Engineer: The target is a P4Ha_N domain-containing protein from Onchocerca, possibly just one domain of it: MTTDWNKVVKIMRSNSADDIIRNVTRQRAIKRISYPTEEDLSGAVIGLLRLQDTYQMDTKDIAEGKILNSQMRTIALTAGDCFEIGRAAYYANDYYHTVMWMQEARERVEKEVTPTANLEDILEYLAFSLYKQGNLKRALLLTDELYRMSKSFIIEFFFLFFFFLRNNS

The starting binder is a nanobody, numbered sequentially along its chain: QVQLVESGGGLVRTGGSLRLSCAASGSIFRHRSVKWYRQAPGLQREWIATIYGTGYTKYASSVEGRFTGSRENEETVYLYLNNLEPEDTAVYYCEVYIAFEDRSYWGQGTQVTVSS

Predicted complex (target, then binder):
Amino acid sequence: MTTDWNKVVKIMRSNSADDIIRNVTRQRAIKRISYPTEEDLSGAVIGLLRLQDTYQMDTKDIAEGKILNSQMRTIALTAGDCFEIGRAAYYANDYYHTVMWMQEARERVEKEVTPTANLEDILEYLAFSLYKQGNLKRALLLTDELYRMSKSFIIEFFFLFFFFLRNNS
Amino acid sequence: QVQLVESGGGLVRTGGSLRLSCAASGSIFRHRSVKWYRQAPGLQREWIATIYGTGYTKYASSVEGRFTGSRENEETVYLYLNNLEPEDTAVYYCEVYIAFEDRSYWGQGTQVTVSS
Repeated sequence: MTTDWNKVVKIMRSNSADDIIRNVTRQRAIKRISYPTEEDLSGAVIGLLRLQDTYQMDTKDIAEGKILNSQMRTIALTAGDCFEIGRAAYYANDYYHTVMWMQEARERVEKEVTPTANLEDILEYLAFSLYKQGNLKRALLLTDELYRMSKSFIIEFFFLFFFFLRNNS
Repeated sequence: QVQLVESGGGLVRTGGSLRLSCAASGSIFRHRSVKWYRQAPGLQREWIATIYGTGYTKYASSVEGRFTGSRENEETVYLYLNNLEPEDTAVYYCEVYIAFEDRSYWGQGTQVTVSS
């Protein structure tokens, strides 16, 4: 993607951009609406993330079935398993673990003959979570990669938004 | 603007079948999970199915085996409702969450009514 500062300024001044920026940057006390969900799995994932944080466990080790440097192995996780762990972390606003688990999902999906997760989906969660952590450099790189895959307005907008923030901060 | 539109609802007898559609502008369904919910009068909105970007589909136990979700393309998903029962009477909604916007979009709903 070729970036032009005149294009960035024009897009950032548009009415559509104002609405999107206001929504994304606005800090709210409002929680997401809670509906009866599929989320019995979510509780187990949150427990895993607490153990991971408490014991400083490496995401790759967990995904490979290694427990706390134990000689014993458990069943290795798929990219889909890693994605669901990352997504559960994301919905809990835990962007730190979201990034860890989405990166693991990305690495595993590339090795799977039949993908268990969607790479574009992984990249979108990963890029946004990196933005929420303040890592605009990586968010920008991943959003550029995602744009090359799907070329949607939403993705192009966030590429320009992250580029603007990085170059004017 | 993202807009979702459900369609295909109607009145059917017990044991009947319907196909619901969820259509969106743009290619927002390309890689994203689309969820189906329903809401009967006086009850909370209930999740019933998720159609993942890979095409994999997951169902609530109340509808598993009777409902089938599928992805038609980047703009349309379906929910096939089979062996309908009066308890399936509800307004059916589709939802997509867009992570970059940190926002869910909902359709206006389509009414399904199952008579005895």

How does it sit?

Analyst: Every structure and outcome here is computed, with no assay behind it. The nanobody lies against a mostly helical surface. In CDR1, Arg30, His31 and Arg32 meet the target's acidic Glu120, Asp121 and Glu124. In CDR3, Phe100 sits in a largely hydrophobic pocket, while Tyr97 rests against target Tyr90, Tyr91 and Tyr125. CDR2 touches target Glu84 and the loop around Ala117, and the framework meets the stretch from target Tyr35 to Glu38. This design is our first reference.

Engineer: What does R32G do to binding?

Analyst: It is predicted to weaken binding greatly. The binder's Arg32, in CDR1, forms a salt bridge with target Glu124. Glycine removes that charge and loosens the backbone, either of which may explain why the mutant has no reliable pose.

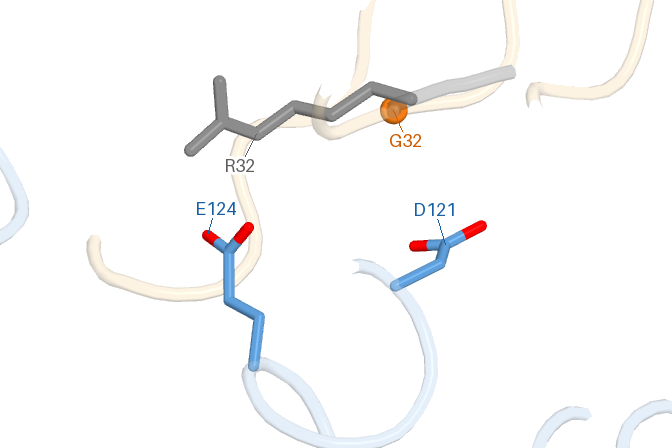
R32G laid onto the reference pose near target Asp121 and Glu124, with the old side chain gray, the new one orange and target residues blue. Throughout, dashed lines are the polar contacts of just the one model drawn; a bond that most other predictions lack is treated as absent in the text.

Engineer: Is binding impaired by Y52H?

Analyst: Yes, the prediction has it impaired. Tyr52 in CDR2 leans against target Glu84. Histidine's smaller ring may not reproduce that contact, but its placement is too uncertain to tell.

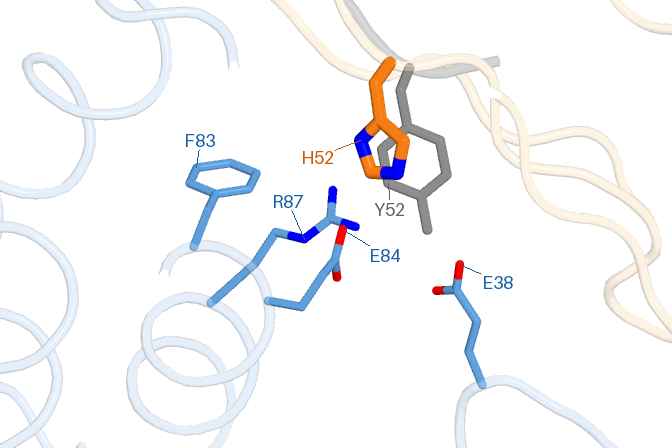
Y52H beside target Glu38, Phe83, Glu84 and Arg87.

Engineer: How does A99G affect affinity?

Analyst: Predicted affinity drops sharply. Ala99 in CDR3 nestles against target Glu124 and Tyr125, and its backbone hydrogen-bonds to Glu124. The glycine mutant cannot be docked with confidence. Losing the methyl group probably costs both a snug fit and some loop rigidity.

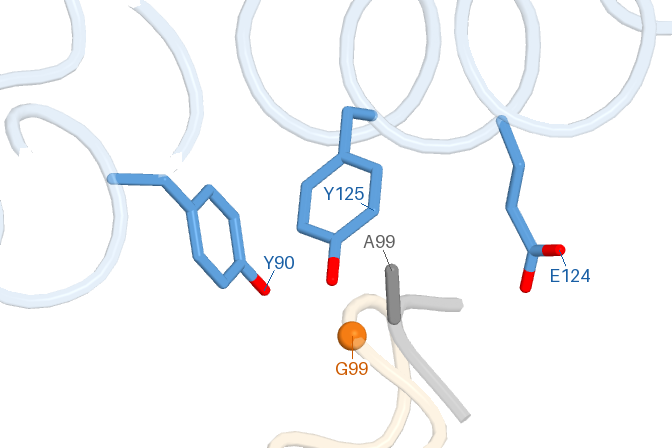
A99G laid onto the reference pose near target Tyr90, Glu124 and Tyr125.

Engineer: What would you expect from A99L?

Analyst: Expect much weaker binding, again without a dependable pose. Leucine probably crowds the space beside target Glu124 and Tyr125. With both a smaller and a larger residue faring badly, the site seems sized for alanine.

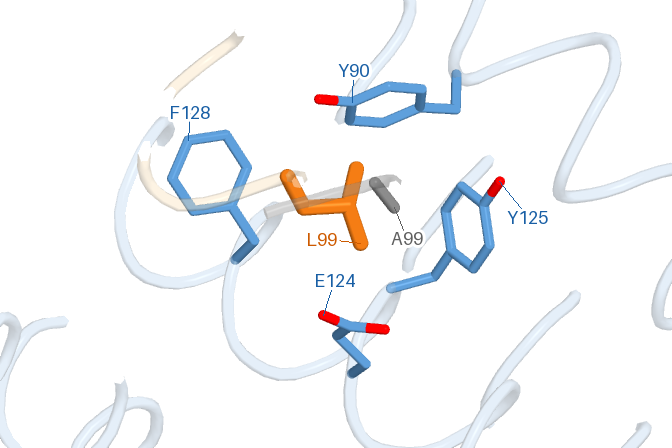
A99L beside target Tyr90, Glu124, Tyr125 and Phe128.

Engineer: What is the impact of R32K on binding strength?

Analyst: Computed binding strength falls steeply, and no convincing pose emerges. Lysine keeps the positive charge, so charge alone appears insufficient. Given the glycine result too, I infer that the bridge to target Glu124 depends on arginine's reach and its flat guanidinium group, which can donate several hydrogen bonds.

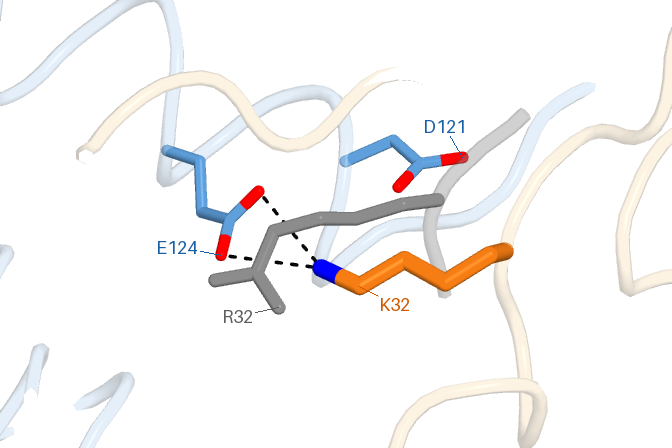
R32K beside target Asp121 and Glu124.

Engineer: Is the I28T mutant predicted to be the better binder?

Analyst: No, it is predicted worse. Ile28 in CDR1 only grazes target Ile154, and the mutant's pose is uncertain. So faint a contact hardly explains the loss, though isoleucine may help shape its own loop.

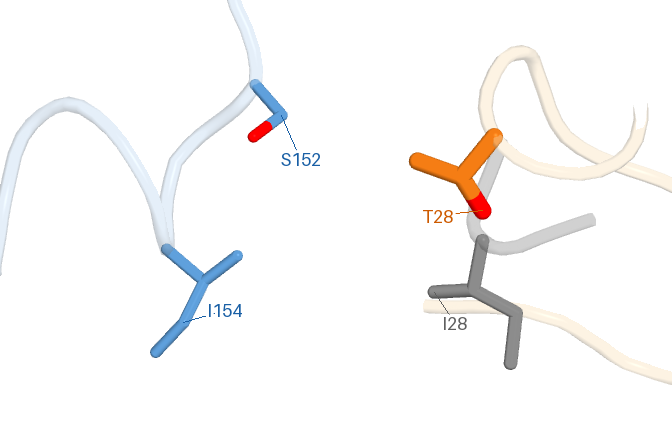
I28T beside target Ser152 and Ile154.

Engineer: What does Y52N do to binding?

Analyst: It is predicted to strengthen binding. Tyrosine's contact with target Glu84 gives way to a hydrogen bond from Asn52 to the backbone of target Thr116. Binder Asp102 also gains a backbone hydrogen bond to target Asn23. Since histidine fared worse, shrinking the residue seems not to be enough; the short amide may have the right geometry for this loop. This mutant becomes the reference.

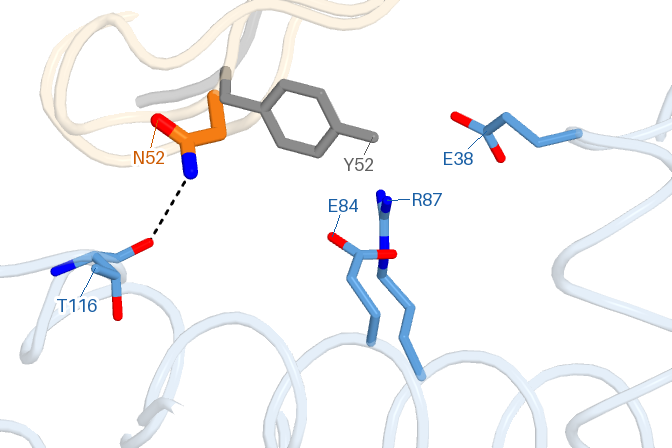
Y52N beside target Glu38, Glu84, Arg87 and Thr116.

Engineer: Is binding impaired by Y97F?

Analyst: Not at all; it is enhanced in the prediction. This CDR3 ring stays against target Tyr90, Tyr91 and Tyr125, but loses the hydroxyl that hydrogen-bonded to Tyr90. Binder Asp102 now bonds to Tyr90 instead. The aromatic packing seems to be what counts, with a neighbour able to supply the polar partner. The reference now carries Y52N and Y97F.

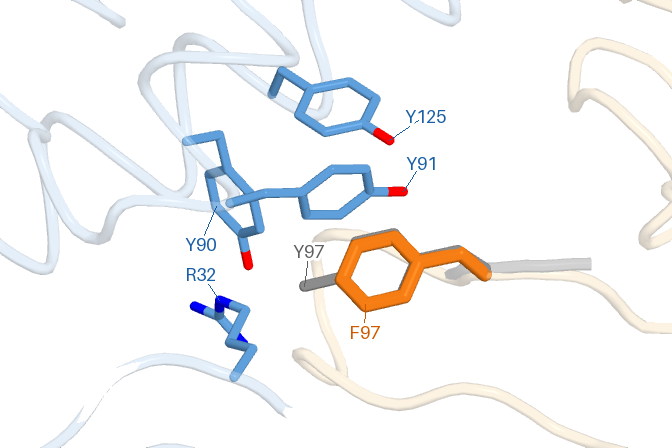
Y97F beside target Arg32, Tyr90, Tyr91 and Tyr125.

Engineer: How does S33E affect affinity?

Analyst: Predicted affinity increases. Ser33 in CDR1 merely brushes target Arg87 and Asp121. The longer glutamate lies along Arg87 and forms a salt bridge with it, while binder Arg30 gains close contact with target Glu120. Glu33 also approaches the like charge of target Glu84, but the gains apparently outweigh that repulsion. S33E joins the reference.

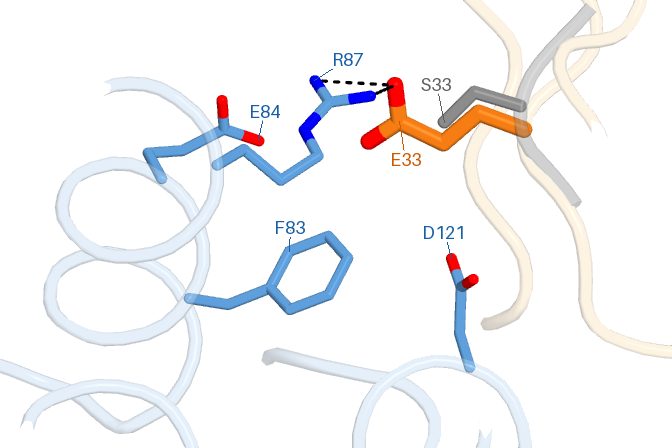
S33E beside target Phe83, Glu84, Arg87 and Asp121.

Engineer: What would you expect from going back with F97Y?

Analyst: Expect roughly unchanged binding. The restored hydroxyl hydrogen-bonds to target Arg32 and Tyr90, and the ring adds Tyr91 to its contacts with Tyr90 and Tyr125. Meanwhile, binder Asp102 loses its bond to Tyr90, so the exchange may simply balance out. Phenylalanine's earlier advantage does not show with Glu33 present, but the reference keeps Phe97.

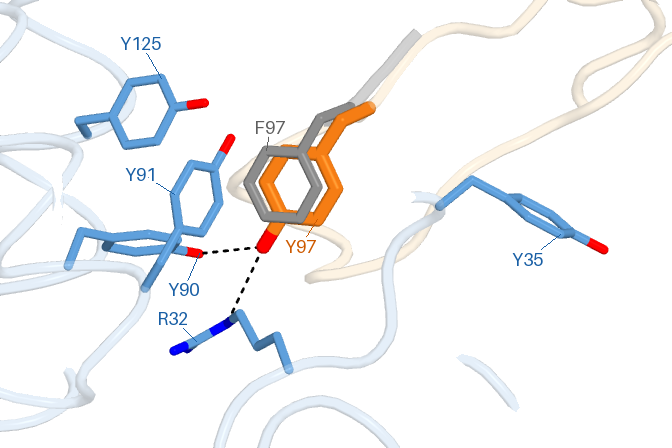
F97Y beside target Arg32, Tyr35, Tyr90, Tyr91 and Tyr125.

Engineer: What is the impact of S104D on binding strength?

Analyst: Modelled binding strength decreases. Ser104 in CDR3 has no lasting contact with the target. Aspartate forms a salt bridge with target Arg26, but the binder shifts. Its Glu101 leaves target Ile20, and both Glu101 and Asp102 lose their backbone hydrogen bonds to target Asn23. The new bridge seems to cost more than it contributes.

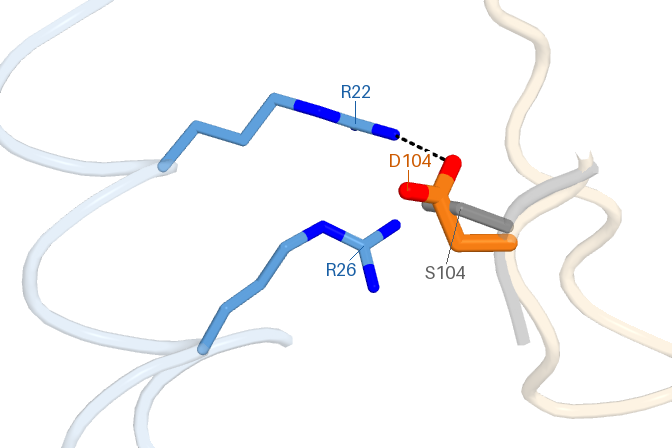
S104D near target Arg22 and Arg26, with the old binder laid onto the new pose.

Engineer: Is A99G predicted to give the better binder when made on the current reference?

Analyst: No, it is predicted far worse. Ala99 still fits against target Glu124 and Tyr125, with its backbone bonded to Glu124, and glycine again leaves the pose unresolved. The gains elsewhere apparently cannot compensate.

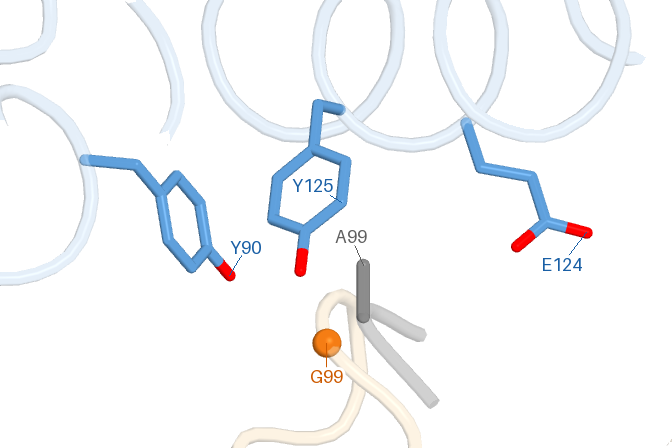
A99G beside target Tyr90, Glu124 and Tyr125.

Engineer: What does R103L do to binding?

Analyst: It is predicted to weaken binding severely. Arg103 in CDR3 forms a salt bridge with target Asp19 and lies against Asn23. Leucine gives up both and touches target Lys31 instead. Binder Glu101 also loses target Ile20 and Asn23, and binder Arg30 loses target Ser150. The arginine probably tethers the loop to this polar helix in a way an uncharged side chain cannot.

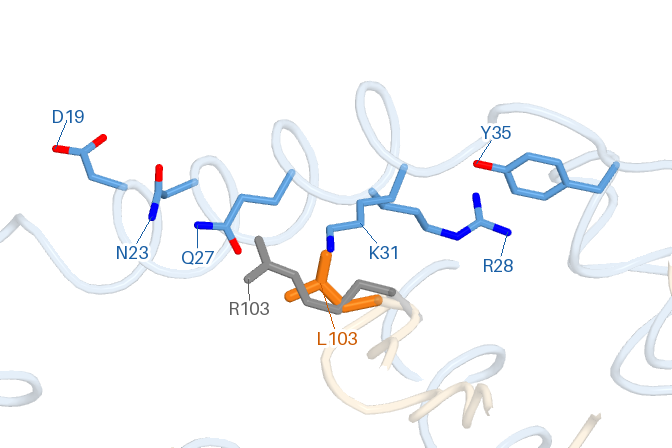
R103L beside target Asp19, Asn23, Gln27, Arg28, Lys31 and Tyr35.

Engineer: Is binding impaired by F100A?

Analyst: Yes, heavily, in the prediction. Phe100 in CDR3 fills a pocket formed by target Glu124, Ala127, Phe128, Thr143, Leu146, Ile154, Ile155, Phe158 and Phe162. Alanine touches only Phe128, and the binder moves. Its Ala99 loses the backbone bond to target Glu124, and its Glu101 loses target Ile20 and Asn23. New contacts, binder Ala99 against target Tyr90 and binder Asp102 bridging to target Lys132, do not make up the loss. The buried ring appears to anchor the whole loop.

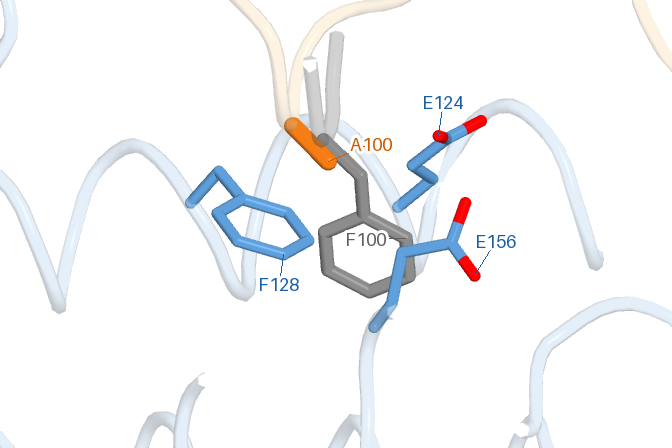
F100A near target Glu124, Phe128 and Glu156, with the old binder laid onto the new pose.

Engineer: How does I98F affect affinity?

Analyst: Computed affinity falls a long way. Ile98 in CDR3 rests against target Ile154, and the mutant has no trustworthy pose. Both side chains are hydrophobic, so shape is the likelier problem: a rigid ring may not fit where the branched chain does.

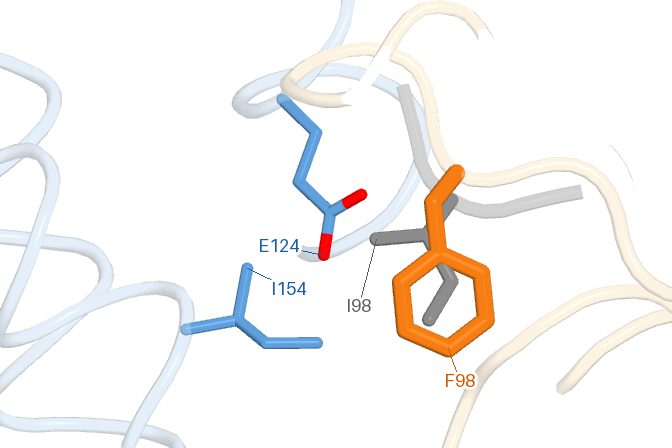
I98F beside target Glu124 and Ile154.

Engineer: What would you expect from Y56R?

Analyst: Expect about the same binding. Tyr56 in CDR2 makes no consistent contact, and arginine only skims target Thr116. The position seems too peripheral for this swap to matter, and the reference stands.

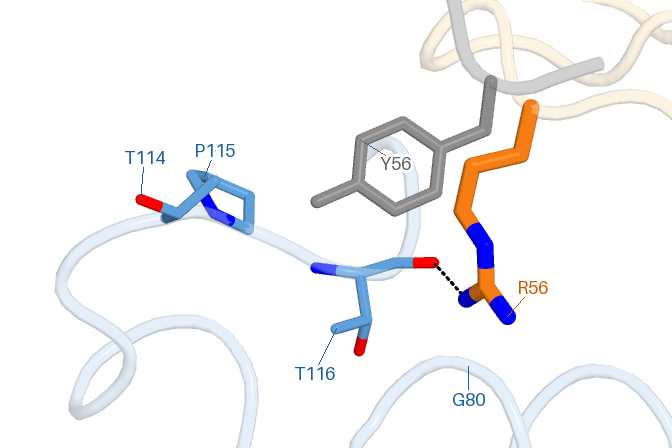
Y56R beside target Gly80, Thr114, Pro115 and Thr116.

Engineer: Which design comes out best overall?

Analyst: The one carrying Y52N, Y97F and S33E. It has a confidently modelled interface and is predicted to bind far better than the start: QVQLVESGGGLVRTGGSLRLSCAASGSIFRHREVKWYRQAPGLQREWIATINGTGYTKYASSVEGRFTGSRENEETVYLYLNNLEPEDTAVYYCEVFIAFEDRSYWGQGTQVTVSS

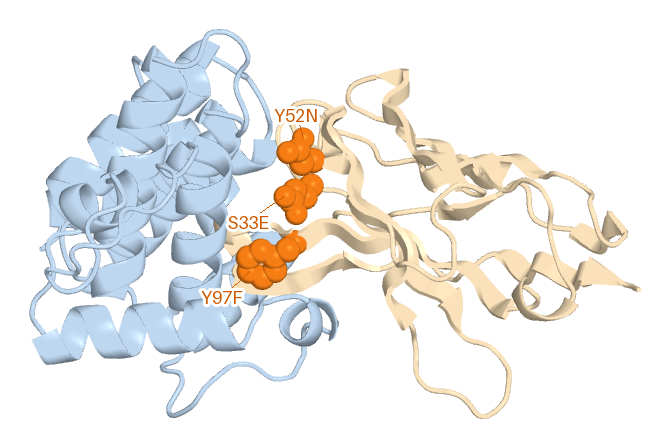
The whole final complex, with the target pale blue, the binder pale orange and the side chains that differ from the start as orange spheres.

Engineer: So what does this target want from a binder?

Analyst: The predictions favor a CDR3 anchored by the large ring of Phe100 in the hydrophobic pocket. Beside it they favor small Ala99, branched Ile98 against target Ile154, and an aromatic residue at 97, where phenylalanine and tyrosine end up comparable.

Around that core they favor matched charges: binder Arg32, specifically arginine, with target Glu124, binder Glu33 with target Arg87, and binder Arg103 with target Asp19. Binder Arg30 pairs with target Glu120, and binder Asp102 with target Arg28 and Arg32, though no edit tests those positions directly. Asparagine is preferred at binder position 52, although its bond to target Thr116 does not persist in the final model, and isoleucine beats threonine at 28.

They disfavor emptying the pocket, resizing Ala99, putting a ring at 98, or adding a salt bridge at the cost of CDR3's hold on target Ile20 and Asn23.